Student: Which surface of the target does this minibinder cover? The target is the bacterial phosphate regulon regulator PhoB: MTSDAPPPLRRALVVDDEEALARLVAGYLVRDGFETHLAFDGPAGVEAARRVDPDVIVLDLGLPTLDGIEVCRQVRTFSDCYIVMLTARADEVDTLIGLSVGADDYMTKPFSPRELVARIGVLLRRPRRPTSARSQAVVPLTFGSLEIALEGREVHVDGREAPLTRTEFDILAALAARPQAALSRRALIDAVWGQSWVGDEHLVDVHVLHLRQKLGDTAAEQRFVRTIRGVGYRMGTGS

The binder starts as: GITLNDMREILKEMIEEEDNPSVKQIIQRFFDFVSDAIEYEKELGDYDEDDGLFSDEDLEGLKEYMYRFIEKAKKEQQ

Tutor: It covers a helical face bearing the target's L21, L24, Y28 and R31, and the neighbouring stretch from K109 to R114. The structures and outcomes here are model predictions, so experiments might show something different.

Student: What does R29→I do? The binder's R29, in its second helix, lies against the target's P110.

Tutor: The design ranks lower, and no reliable binding pose emerges. With no new contacts to inspect, I can only infer that a short, branched hydrocarbon is a poor substitute for a long, charged side chain here.

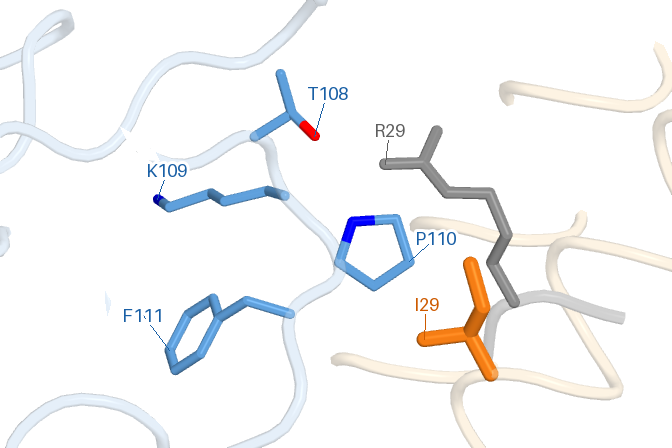
R29→I near the target's T108 to F111, with the old side chain gray, the new one orange and target residues blue. Dashes in these pictures mark polar contacts in a single prediction; the text counts only contacts that most of the models share.

Student: In the third helix, the binder's E76 forms a salt bridge with the target's R89. What about E76→Q?

Tutor: Predicted binding is about the same, so the starting design remains the template. Q76 only grazes R89, which suggests the bridge contributes little.

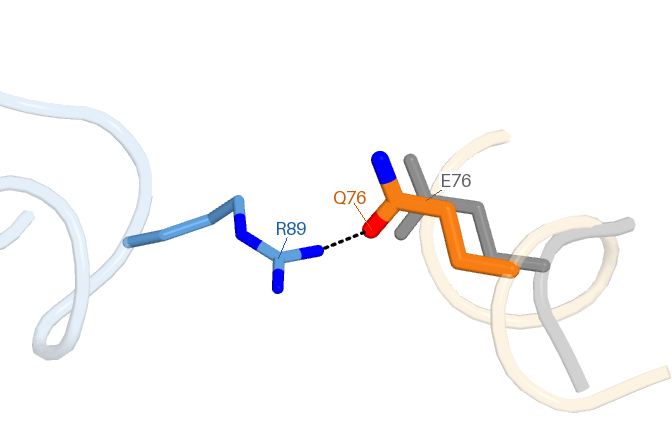
E76→Q beside the target's R89.

Student: And E39→L, where the binder's glutamate just brushes the target's R114?

Tutor: The ranking holds level. Leucine hardly reaches R114 either, so this position probably lies too far out to matter much.

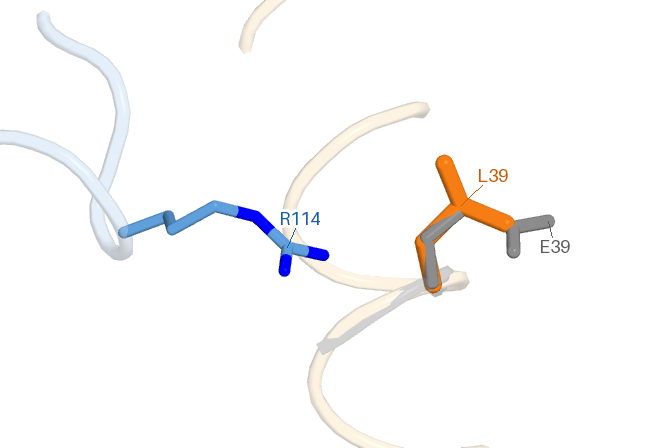
E39→L beside the target's R114.

Student: Take A37→Y with R68→Y. The binder's A37 has a backbone hydrogen bond with the target's Y28, and R68 makes a salt bridge with the target's E18.

Tutor: This is a far poorer predicted binder, with no dependable pose. A large ring may crowd alanine's space, and tyrosine cannot supply arginine's charge, but this trial cannot apportion the blame.

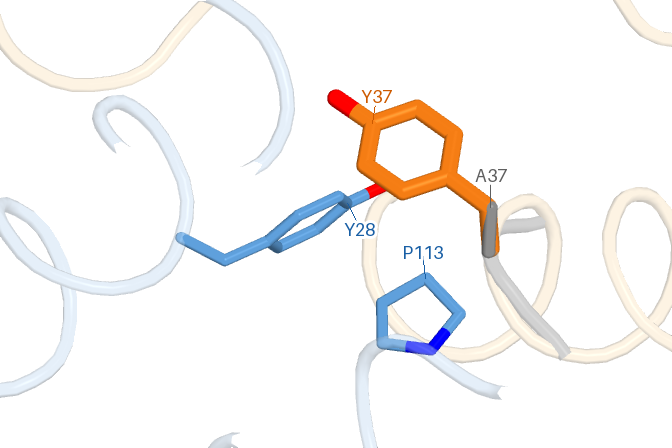
A37→Y overlaid on the template's pose, with the target's Y28 and P113.

Student: The binder's F69 rests on the target's K109 and P110. How does F69→M fare?

Tutor: Computed binding hardly moves. M69 makes only glancing contact with the target's A88, while the binder's R29 picks up the target's T108. That may compensate, and the ring seems dispensable.

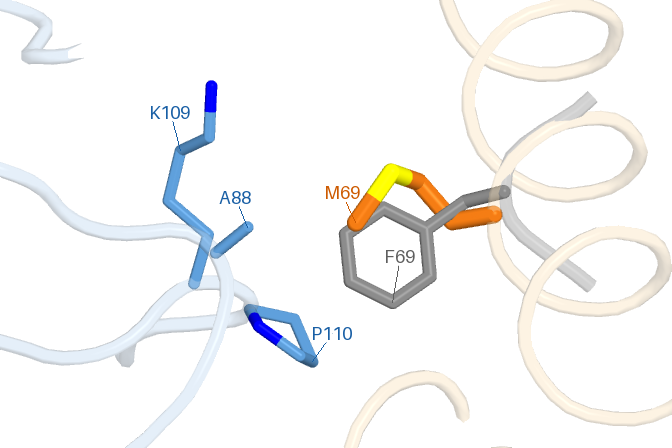
F69→M with the target's A88, K109 and P110.

Student: What happens with Y40→R, when the binder's Y40 sits against the target's Y28?

Tutor: Predicted affinity is essentially unchanged. R40 lies along the target's Y28 and R31, and the binder's D36 gains a hydrogen bond to Y28. Repulsion between the two arginines may cancel those gains.

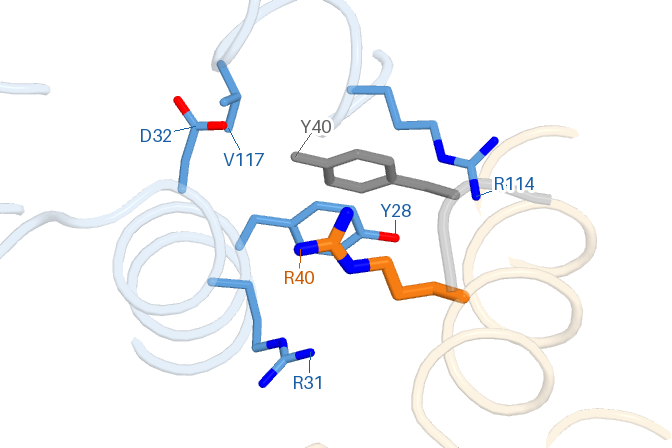
Y40→R with the target's Y28, R31, D32, R114 and V117.

Student: And R68→Y alone, replacing the arginine paired with the target's E18?

Tutor: Predicted binding is weaker, and the pose is again uncertain. The charge pair probably helps anchor the third helix. The drop is smaller than with both tyrosines, implying that Y37 does additional harm.

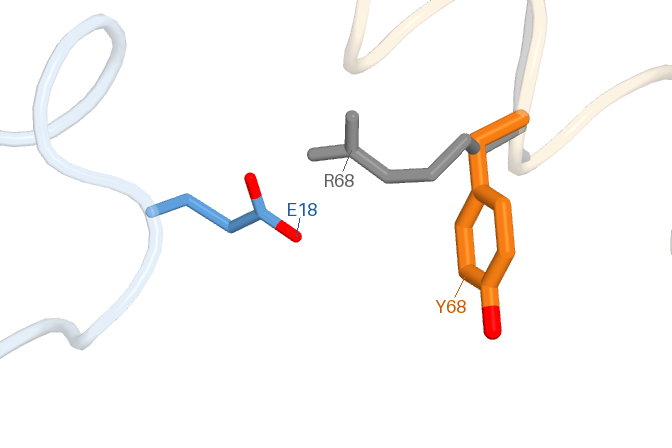
R68→Y overlaid on the template's pose, with the target's E18.

Student: Does E39→D change anything? The binder's E39 is still at the fringe of the target's R114.

Tutor: It ranks about the same. Aspartate also only skims R114, so, as with leucine, the position appears indifferent.

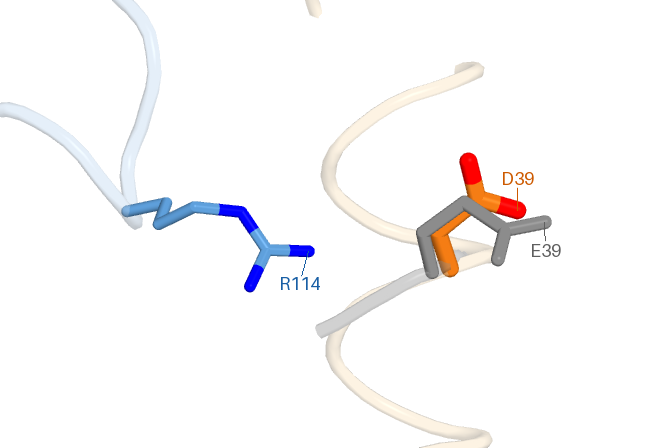
E39→D beside the target's R114.

Student: In the binder's loop, F54 contacts the target's L24 and Y28. What does F54→I give?

Tutor: Predicted affinity rises, and this becomes the template. I54 keeps L24 but leaves Y28, while the binder's D58 gains contact with the target's A20. Perhaps the smaller hydrophobic side chain lets the adjoining helix settle closer.

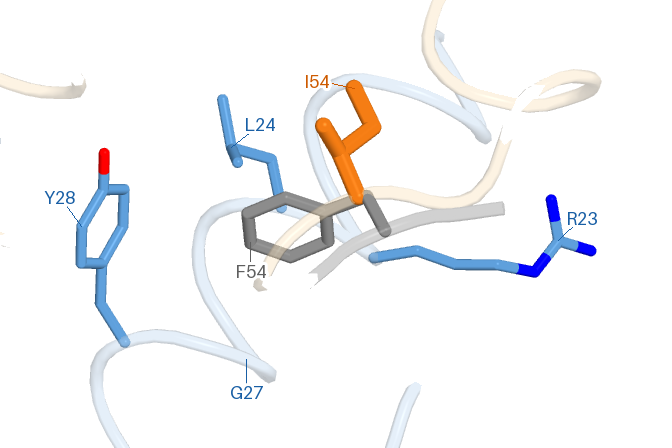
F54→I with the target's R23, L24, G27 and Y28.

Student: What about F33→I with F69→R? In this template, the binder's F33 touches the target's L21, L24, F111 and P113, and F69 touches A88 and K109.

Tutor: Computed binding goes down, so neither edit is kept. I33 contacts the target's P110, F111 and P113 but misses both leucines. R69 hydrogen-bonds to the backbone of A88 and K109. Elsewhere, the binder's D36 bonds to the target's Y28 and Y40 reaches R114, while L53 loses R31. Isoleucine may be too short to span the hydrophobic patch, though R69 could also be responsible.

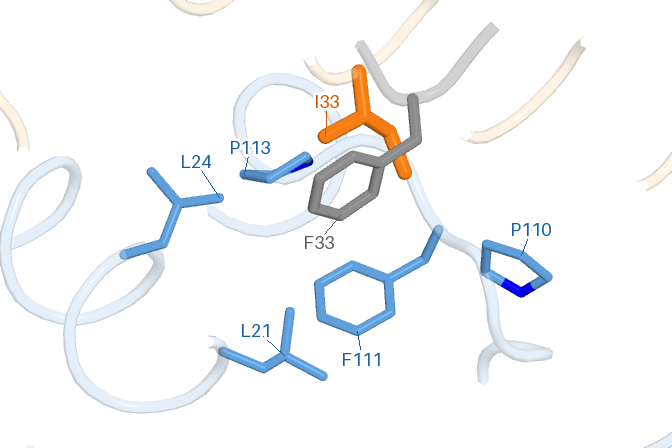
F33→I with the target's L21, L24, P110, F111 and P113.

Student: Consider F30→W with D36→E. The binder's F30 leans on the target's P110, and D36 hydrogen-bonds to the target's S112.

Tutor: The pair makes a better predicted binder, and both edits enter the template. W30 stays on P110, while E36 keeps the hydrogen bond and also nestles against S112 and P113. The binder's Y65 trades contact with the target's L21 for a hydrogen bond to K109. A broader ring or a longer acid could each help, but their effects are not separated.

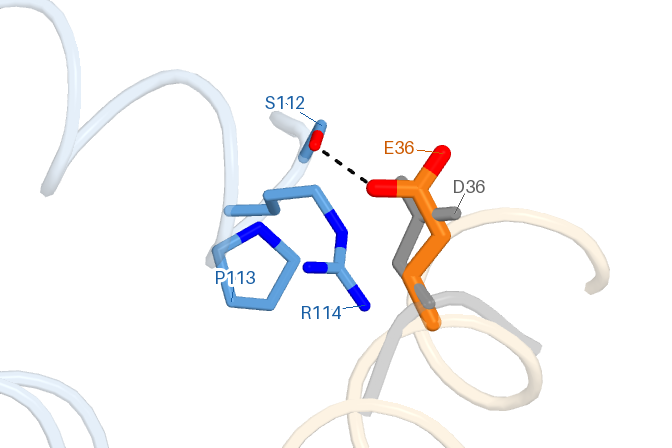
D36→E with the target's S112, P113 and R114.

Student: The binder's E43 has a salt bridge to the target's R114. How does E43→D compare?

Tutor: Predicted binding stays level, and the template stands. D43 preserves the bridge, and the binder's L53 gains the target's L24. Either length of acid apparently serves.

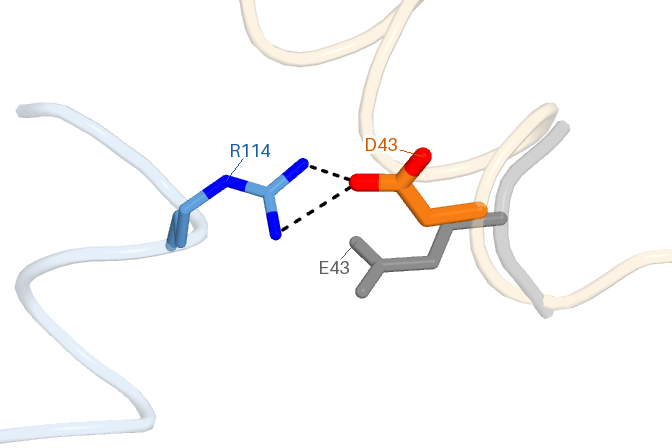
E43→D beside the target's R114.

Student: And A37→V? The binder's A37 now only lightly touches the target's Y28 and P113.

Tutor: It ranks higher and is carried forward. V37 reaches the target's L24, and the binder's E36 adds a hydrogen bond to the backbone of the target's R114. Valine plausibly fills a small hydrophobic gap that tyrosine would overfill.

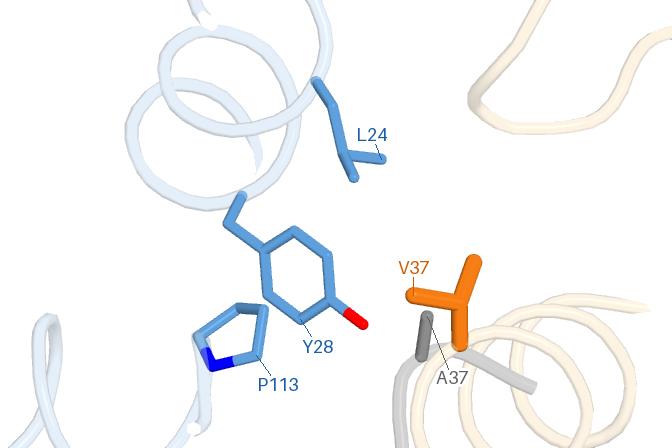
A37→V with the target's L24, Y28 and P113.

Student: What of R29→K with L44→Y? The binder's R29 lies on the target's P110 and hydrogen-bonds to its backbone, while L44 contacts the target's R31.

Tutor: Predicted affinity is much the same, so neither is adopted. K29 stays on P110 without the hydrogen bond, and Y44 stays on R31. The binder's F33 loses P110, and Y40 loses the target's R114. Lysine seems tolerated where isoleucine is not, suggesting that length or charge matters more than that bond.

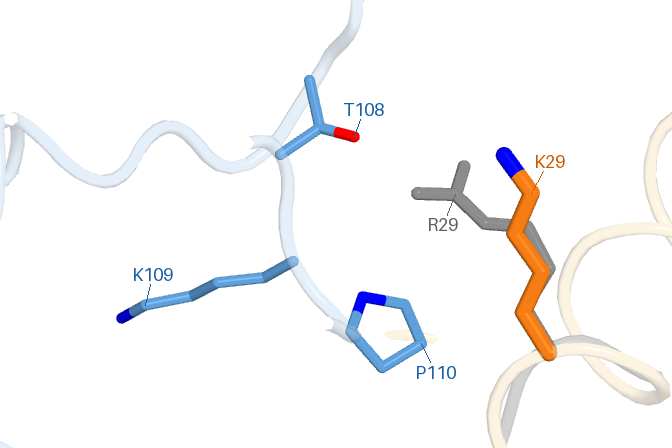
R29→K with the target's T108, K109 and P110.

Student: And Y40→F with L44→Y? The binder's Y40 touches the target's Y28, R31 and R114, and L44 rests on R31.

Tutor: Computed binding shows no real change, and the template stays. F40 retains Y28 and R31 but not R114, Y44 keeps R31, and the binder's E36 gains the target's P113. The hydroxyl at position 40 appears unnecessary.

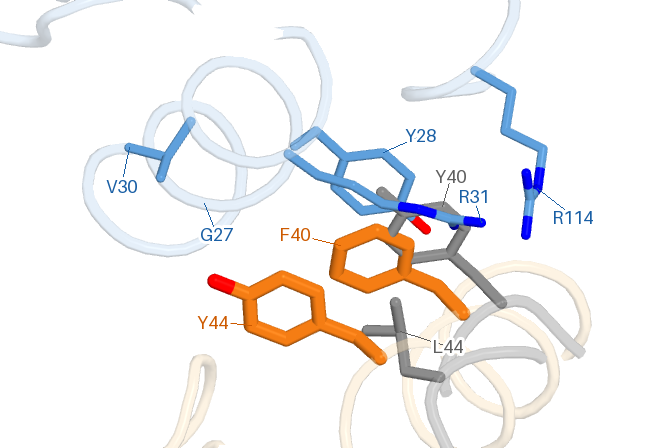
Y40→F and L44→Y with the target's G27, Y28, V30, R31 and R114.

Student: Which design is best overall?

Tutor: The template carrying F54→I, F30→W, D36→E and A37→V. It ranks far higher than the start, and its interface is predicted with confidence. Its sequence is: GITLNDMREILKEMIEEEDNPSVKQIIQRWFDFVSEVIEYEKELGDYDEDDGLISDEDLEGLKEYMYRFIEKAKKEQQ

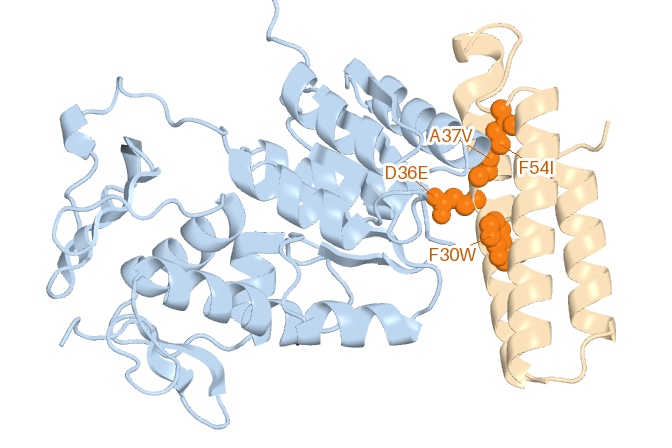
The final complex, with the target pale blue, the binder pale orange and side chains that differ from the start as orange spheres.

Student: So what does this target want from a binder?

Tutor: The predictions favor well-fitted hydrophobic side chains over the target's L21, L24, P110 and P113. On the binder, that means probably keeping the ring at 33, with valine at 37 and isoleucine rather than phenylalanine at 54. They favor W30 and E36 as a pair, facing the target's P110 and S112 respectively.

Around that core, they favor a long, positive side chain at binder position 29 and arginine at 68, opposite the target's E18. Either acid at 43 pairs with the target's R114, while positions 39, 40, 44 and 76 tolerate the substitutions tried, and 69 accepts methionine. They disfavor isoleucine at 29, tyrosine at 68, the combination of I33 and R69, and probably a bulky ring at 37.